The target is a TF-B3 domain-containing protein from Saliceae, or possibly one domain of it.

Target sequence: MEQVHLFTKKLKPTHISNALSVTTHALEAFPIPEGAHMMNFEAADATDNAWRFCLSTRLTGAYPKPVLLRSSWHRFVEQKGLAPEDRVVFFMERDGANDMIRVVLYYKD

Starting antibody Fv, with VH and VL each numbered sequentially: VH: QVQLVQSGAEVKKPGASVKVSCKGSGYNLKSSFMHWVRQAPGQRLEWIGEIQPTQGQTKYNQKFKGRVTLTVDISASTAYMELSSLRSEDTAVYYCARFMLMFSSHIWGQGTLVTVSS VL: DVVMTQSPLSLPVTPGEPASISCRSSQSLSLSGGNYNLNWYLQKPGQSPQLLIYGASLRASGVPDRFSGSGSGTDFTLKISRVEAEDVGVYYCMQTLEIPFTFGQGTKVEIK

Predicted complex (target, then binder):
């Protein structure tokens, strides 16, 4: 199994109450369709529970402002009890026949 | 190798129920949503519903709401679709499918023919 | 429900000729100009459907580059630049914008 890092975020209060902003560098790892600005994807958490997220890559001004939309991200935040300073890591698991995205949490304590 | 292997063909009378199984191998069944799709003879593919495996949350095509139940037995690595109050119009091949909405790793079962006849 | 309409419904082809299949949705599949809520599948005779194109334009792994997808909003096209005998079967578009996910009627491609 090969792991390919997608992005890591240390959560801020706005990430808890709203959408999760991601770096534009993270877009390089996603297979974004040409011209597309939004993509649904699934990720499994550390206990293998499946979650559905929506990545928005809409350009704002000169640069993309990629986010995970609040409508999908907020349910994850609530169910996992995420708070500011917690970290989330998204990465791709590759085994040649079955690729998937994994989301792992690191709680600040 | 990732596979979805479905139960065999069924012949049912109108008013009966059918329960089709879909066994996943090569991955942990709870790590992705399971979808069900059917195809009646000469008709288009028709989405029946989806299930989130761990919490059992389901969404159904309203056409089938009230007659269809999707379940997953995680320990058996098997998803089930039960369709009740069968009619002749329910004669179709029923597929389970794993749709990875961002990736090309879409896997379909081989299909299960359900024939409803008097 | 989003209604998907394909044309043509039957497409006899000679090997080596190009082919084009249209798919139209009853409402826009694009959010903010994006086009990734549409997939194309091929169902070869006697087989389960297999993914050809996802996100309107991305080829699935192992799909030959003679297959291409394009379109936006409500109008989408699958093109085969040079049809081969192994390409026979029924082609379906499917929208993934909203539940229920819905398919087009299918386009039967056959050798003539």
């Amino acid at each position: 199994m090969e792991q390919v890092h997608l992005f890591t975020k240390k959560l801020k209060p706005t990430h808890i109450s709203n959408a999760l902003s991601v770096t534009t560098h993270a877009l390089e790892a996603f297979p974004i369709p040409e011209g597309a600005h939004m993509m649904n994807f699934e990720a499994a958490d550390a206990t293998d529970n499946a979650w559905r997220f929506c990545l928005s890559t809409r350009l704002t001004g000169a640069y993309p402002k990629p986010v995970l939309l609040r409508s999908s991200w907020h349910r994850f935040v609530e169910q996992k009890g995420l708070a500011p300073e917690d970290r989330v890591v998204f990465f791709m698991e590759r085994d040649g026949a079955n690729d998937m995205i994994r989301v792992v949490l690191y709680y600040k304590d | 190798q990732v596979q979805l292997v479905q139960s065999g063909a069924e012949v049912k009378k109108p008013g009966a129920s059918v329960k089709v199984s879909c066994k996943g191998s090569g991955y942990n069944l709870k790590s992705s949503f399971m979808h069900w799709v059917r195809q009646a003879p000469g008709q288009r593919l028709e989405w029946i519903g989806e299930i989130q495996p761990t919490q059992g949350q389901t969404k159904y095509n309203q056409k089938f709401k009230g007659r269809v139940t999707l379940t997953v037995d995680i320990s058996a690595s098997t998803a089930y679709m039960e369709l009740s109050s069968l009619r002749s119009e329910d004669t179709a091949v029923y597929y389970c499918a794993r749709f990875m909405l961002m990736f090309s790793s879409h896997i379909w079962g081989q299909g299960t023919l359900v024939t409803v006849s008097s | 429900d989003v209604v998907m309409t394909q044309s043509p419904l039957s497409l006899p082809v000679t090997p080596g000729e190009p082919a084009s299949i249209s798919c139209r949705s009853s409402q826009s599949l694009s959010l903010s100009g994006g086009n990734y809520n549409l997939n194309w599948y091929l169902q070869k005779p006697g087989q389960s459907p297999q993914l050809l194109i996802y996100g309107a334009s991305l080829r699935a792994s192992g799909v030959p580059d003679r297959f291409s997808g394009s379109g936006s909003g409500t109008d989408f096209t699958l093109k085969i630049s040079r049809v081969e005998a192994e390409d026979v079967g029924v082609y379906y578009c499917m929208q993934t914008l909203e539940i229920p996910f819905t398919f087009g009627q299918g386009t039967k491609v056959e050798i003539k």

All the structures and binding outcomes here are computational predictions, not measured results.

The first variant combines VH S105→N in CDR-H3 with VL G34→L and N35→G in CDR-L1, and it is expected to be a stronger binder than the starting design. All three original residues only graze the target. Now VH N105 rests against target N98 and hydrogen bonds to the backbone of target D99, while VL L34 packs against target M38 and VL G35 makes a backbone-to-backbone hydrogen bond with it. Any of these could contribute, and all three are carried forward.

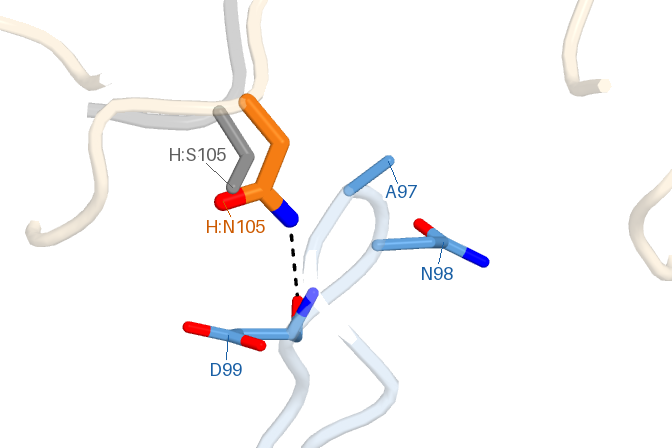
VH S105→N beside target A97, N98 and D99, with the old side chain in gray, the new one in orange and target residues in blue. These views use one predicted model apiece and draw its polar contacts as dashes; a bond that most other predictions lack is treated as absent in the text.

VH R98→Y, at the base of CDR-H3, is predicted to be severely damaging. The arginine hydrogen bonds to N98 in a target loop, and with tyrosine the model cannot place the antibody reliably. A rigid ring is probably a poor substitute for a long, flexible hydrogen bond donor, so the arginine stays.

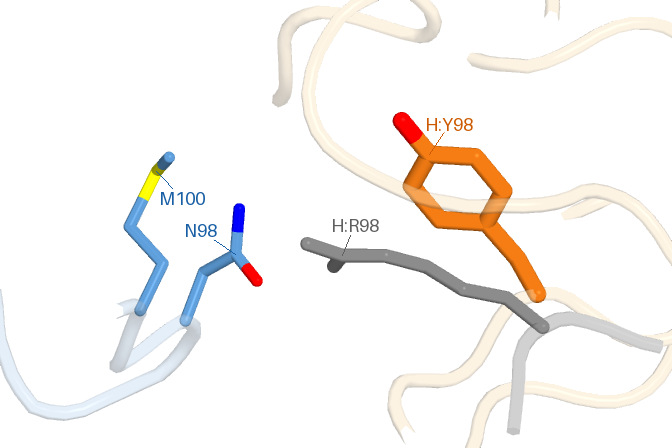
VH R98→Y with target N98 and M100.

In CDR-H2, VH Q52→N and T54→S together are predicted to improve binding. VH N52 keeps the glutamine's hydrogen bond to the backbone of target A50 and also packs against that residue. VH S54 still lies against target N49 and adds its own bond to the A50 backbone. Smaller polar side chains seem to fit this strand more closely, and both join the best design so far.

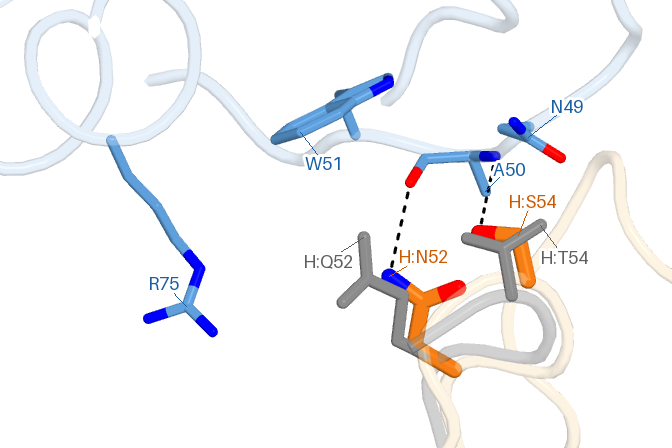
VH Q52→N and T54→S near target N49, A50, W51 and R75.

Pairing VH R98→Q with VL G55→V in CDR-L2 is strongly disfavored by the calculation. Glutamine loses the hydrogen bond to target N98, and VL position 55 has no stable contact either way. A like-charge approach between VH K59 and target R52 also disappears, without rescuing the variant. The valine may share the blame, but both replacements of VH R98 suggest that its reach or charge matters. Neither substitution is kept.

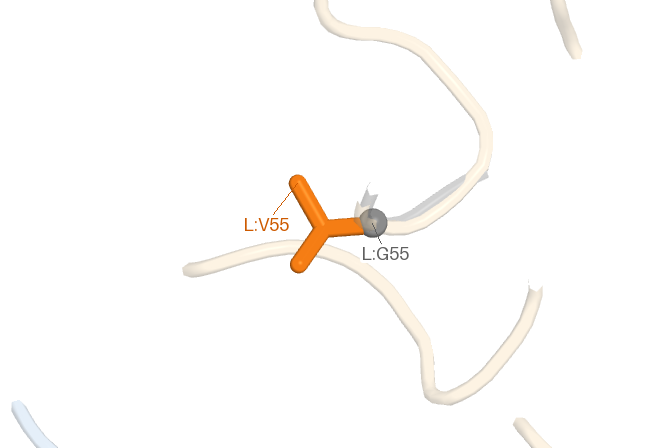
VL G55→V, with the old binder laid onto the new pose and no target residue near enough to draw.

Restoring two starting residues, VH S54→T and VL L34→G, is expected to give a weaker binder. Threonine still touches target N49 but lacks serine's bond to the A50 backbone. The VL leucine has no persistent contact in the current model, and glycine only brushes target G35 and A36. The lost hydrogen bond is thus the more visible explanation, though it is not tested alone. Serine and leucine remain.

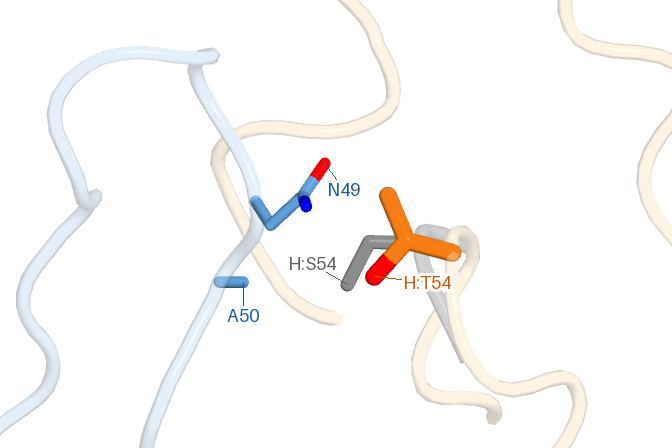
VH S54→T next to target N49 and A50.

With VH L29→F in CDR-H1 and VH M100→S in CDR-H3, the antibody is more likely to bind, by the model. Direct contacts explain little: VH position 29 does not engage the target, and VH position 100 skims target E42 before and after. However, neighboring VH L101 now packs against E42, so the loops may be settling differently. Both substitutions are adopted.

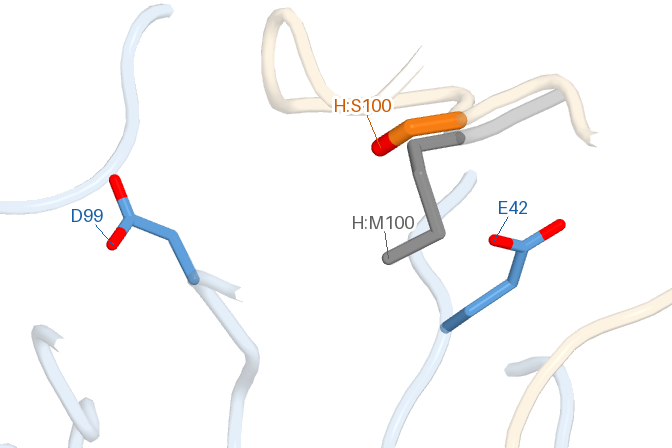
VH M100→S with target E42 and D99.

Next come VH N28→T in CDR-H1 and VL F101→W in CDR-L3, which are predicted to be advantageous. Threonine gives up a hydrogen bond to target D48 while still packing there, and the tryptophan just reaches target R52. Elsewhere, VH Q55 gains a hydrogen bond to target R75 and VL Y36 gains contact with target P33. The benefit may therefore be indirect, and the pair is carried forward.

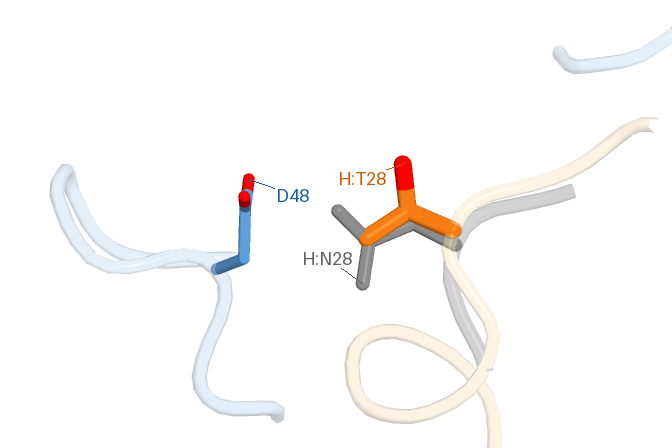
VH N28→T beside target D48.

On its own, VH M102→G in CDR-H3 is predicted to impair binding. Methionine lies in a hydrophobic patch formed by target F30, P31, M39, F41 and I101, which glycine has no side chain to fill. VH L101, F103 and N105 also lose packing against target E42, M100 and D99, respectively. The methionine appears to anchor much of the loop, and it is retained.

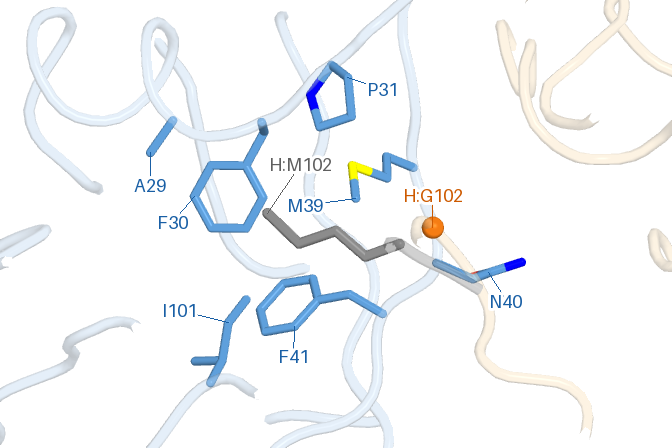
VH M102→G among target F30, P31, M39, F41 and I101.

A variant with VH K30→Q in CDR-H1 and VH N52→R is far less likely to bind, by the model. The lysine lies along target D48 and hydrogen bonds to target N49 and the T47 backbone, while the asparagine bonds to the target's A50 backbone. No dependable complex emerges once they are replaced. Arginine may be too bulky here, or the lysine's bonds may be missed. Both substitutions are dropped.

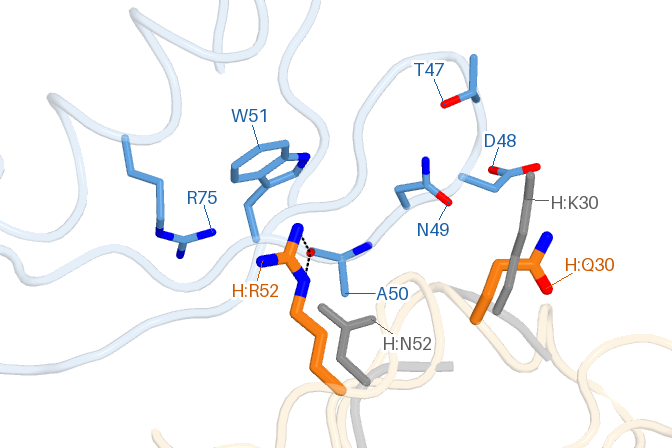
VH K30→Q and N52→R with target T47 through W51 and R75.

The combination of VH Y27→L, VH F33→N and VL G55→M is expected to be a much weaker binder. Its binding mode is too uncertain to read new contacts from. Of the old residues, VH Y27 and VL G55 are peripheral, whereas VH F33 in CDR-H1 covers target E42, A50 and R52. Losing that broad aromatic face is a plausible cause, and the best design so far is unchanged.

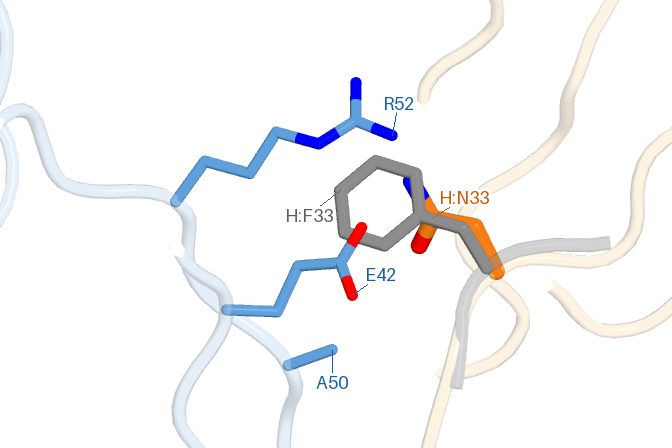
VH F33→N near target E42, A50 and R52, with the variant laid onto the earlier design's pose.

VH Y27→L appears again, now with VH E50→R in CDR-H2, and the calculation heavily disfavors the pair. The glutamate forms a salt bridge with target R52, so arginine would presumably turn attraction into repulsion. The model finds no convincing arrangement in which to check this, and Y27→L, common to this variant and the previous one, could also be costly. Neither is adopted.

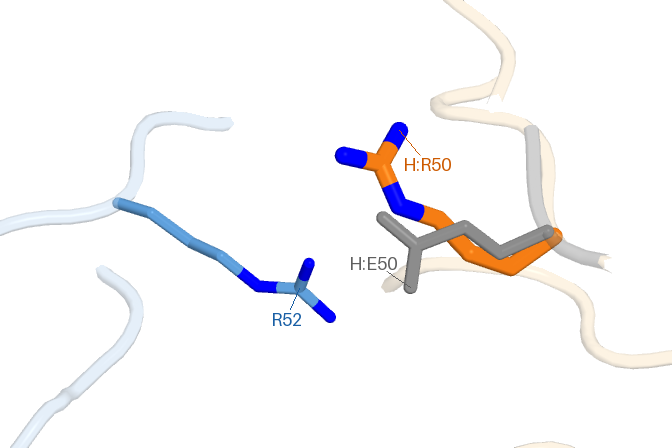
VH E50→R and target R52, with the variant superimposed on the earlier design's pose.

Within CDR-H1, VH T28→K and S32→Q are predicted to be tolerated, with no clear gain or loss. Lysine packs against target D48 as threonine does, forming no salt bridge despite the opposite charges. The glutamine only grazes target A50 and M100, and VH S31 trades a hydrogen bond to D48 for packing. The design keeps its threonine and serine.

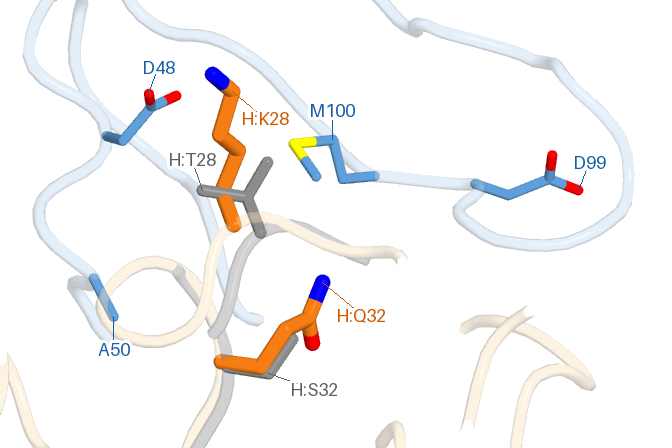
VH T28→K and S32→Q with target D48, A50, D99 and M100.

VH Q55→S in CDR-H2 plus VL S32→N in CDR-L1 leaves predicted binding about the same. The short serine loses glutamine's hydrogen bonds to target R75 and the A50 backbone, while VL position 32 stays in light contact with target H37 and M38. Those bonds may be worth little overall, as is common where water can replace them. This variant is not carried forward.

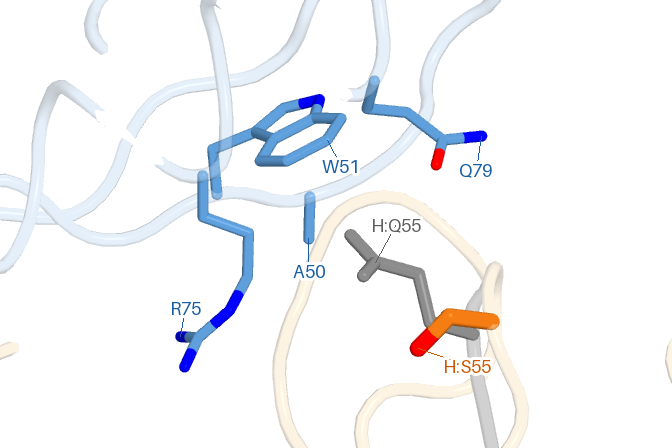
VH Q55→S near target A50, W51, R75 and Q79.

The single substitution VL Y36→L in CDR-L1 is favored by the calculation. Tyrosine contacts target P33, M38 and M39 and hydrogen bonds to the N40 backbone, whereas leucine keeps only P33 and M39. The contacts alone do not explain the gain, although a smaller aliphatic side chain may sit more comfortably against proline and methionine. Leucine enters the best design so far.

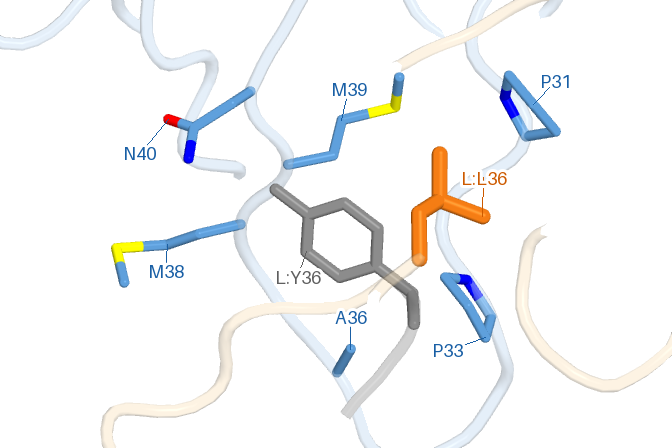
VL Y36→L with target P33, M38, M39 and N40.

Combining VH S54→W, VH M102→V and VL L36→Y is predicted to impair binding greatly. Tryptophan keeps the bond to the target's A50 backbone and spreads onto W51. Valine touches target P31, M39 and F41 but misses F30 and I101, and tyrosine holds only target P33. Hydrogen bonds from VH Q55, VH L101 and VL G33 are lost too. Shortening the methionine and restoring the tyrosine are both suspects, given the earlier single substitutions, and all three changes are discarded.

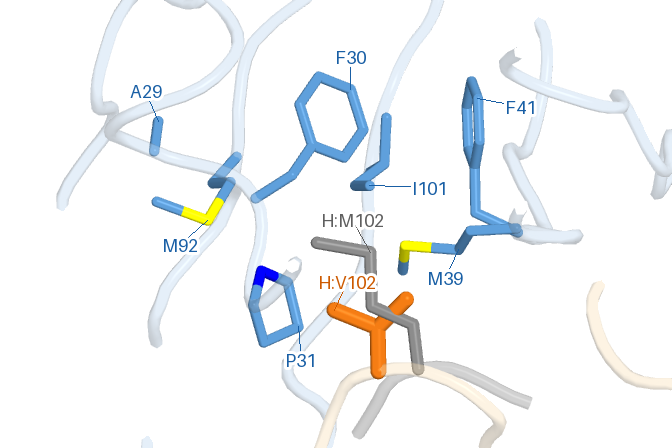
VH M102→V among target F30, P31, M39, F41 and I101.

VH S31→A in CDR-H1 with VL G33→E in CDR-L1 is predicted to be damaging. Alanine preserves the main-chain pairing with target D48 but has no hydroxyl for serine's additional bond. Glutamate leans on target M38 without glycine's backbone bonds to H37 and M38, and VL L34 and L58 lose their packing against target M39 and P31, respectively. Either substitution could be responsible, and neither stays.

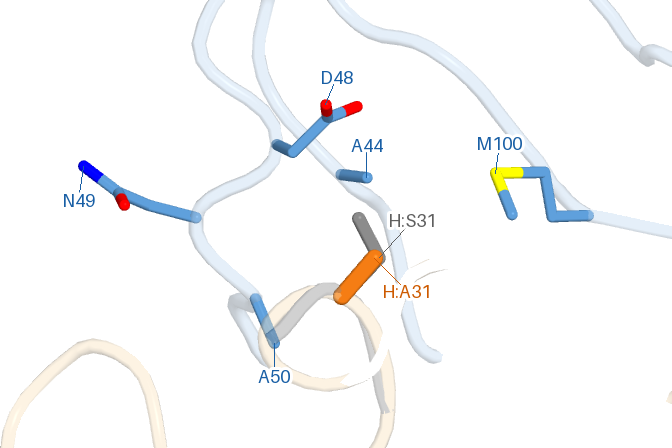
VH S31→A near target A44, D48, N49, A50 and M100.

The variant carrying VH Y27→N and, in CDR-L2, VL L58→V is less likely to bind, by the model. The shorter valine no longer reaches target P31. VH position 27 makes little contact either way, yet VH G26 loses its bond to target N98, and VH T28 and F33 lose packing against target D48 and E42. Tyrosine may help shape CDR-H1, and both original residues are kept.

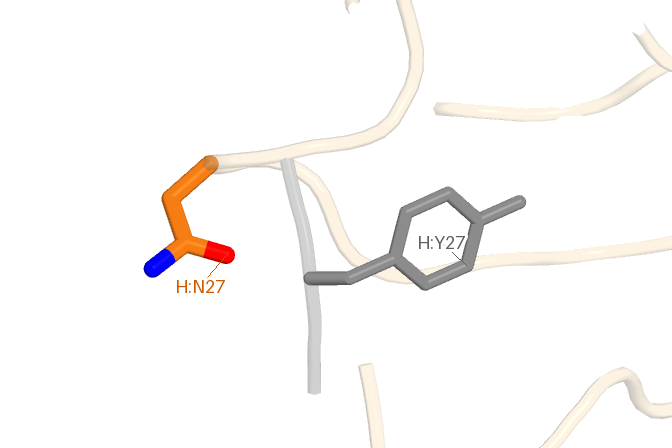
VH Y27→N, with the old binder superimposed on the new pose and no target residue within drawing range.

Together, VH H35→Y in CDR-H1, VH S54→N and VL G33→I are expected to make a far weaker binder. Tyrosine gains hydrogen bonds to target E42 and R52, and asparagine preserves serine's contacts. However, isoleucine loses the backbone pairing with target H37 and M38, and VH G26, K30 and S31 each lose a hydrogen bond as other contacts form nearby. Both variants that replace VL G33 break its pairing, which suggests a need for glycine's flexibility, though neither isolates it. This variant is set aside.

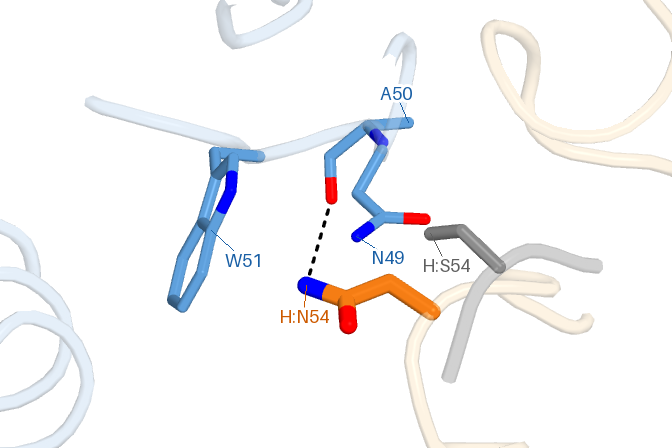
VH S54→N beside target N49, A50 and W51.

The best design overall is the one completed by VL Y36→L. It carries VH N28→T, L29→F, Q52→N, T54→S, M100→S and S105→N, with VL G34→L, N35→G, Y36→L and F101→W. It is expected to be a much stronger binder than the starting Fv, and its interface is modelled with confidence.

Final design: VH: QVQLVQSGAEVKKPGASVKVSCKGSGYTFKSSFMHWVRQAPGQRLEWIGEINPSQGQTKYNQKFKGRVTLTVDISASTAYMELSSLRSEDTAVYYCARFSLMFSNHIWGQGTLVTVSS VL: DVVMTQSPLSLPVTPGEPASISCRSSQSLSLSGLGLNLNWYLQKPGQSPQLLIYGASLRASGVPDRFSGSGSGTDFTLKISRVEAEDVGVYYCMQTLEIPWTFGQGTKVEIK

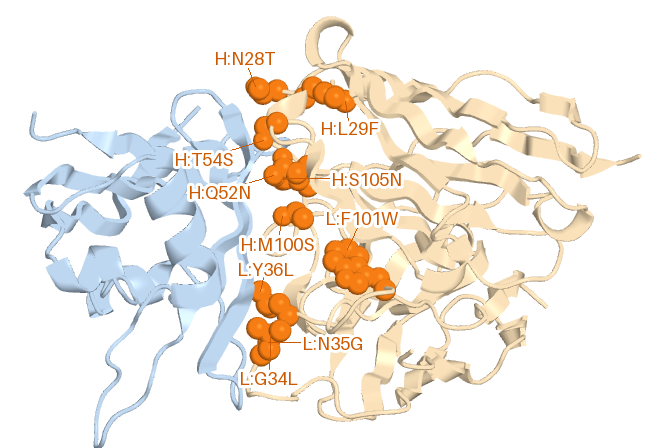
The whole final complex, with the target in pale blue, the binder in pale orange and side chains that differ from the start as orange spheres.

Against this target, the predictions favor a hydrophobic CDR-H3 tip: a long side chain like VH M102 on target F30, M39, F41 and I101, with aromatic VH F103 against target M92 and M100. Polar VH R98 and N105 hold the target's A97–D99 loop, while acidic VH E50 and aromatic VH F33 meet target R52. Along target T47–A50, the model prefers hydrogen bond donors at VH K30 and S31 and compact polar residues at VH N52 and S54. In VL, it favors G33 and G35 pairing with the backbone around target M38, and leucines at 34, 36 and 58 covering the target's nearby prolines and methionines.

The predictions argue against replacing VH R98 or removing the VH M102 side chain. Less directly, since these changes come in combinations, they disfavor arginine at VH 50 or 52, losing the rings at VH 27 or 33, and adding a side chain at VL 33. They also do not reliably reward extra hydrogen bonds, and seem to favor side chains that fit while leaving the existing backbone pairings intact.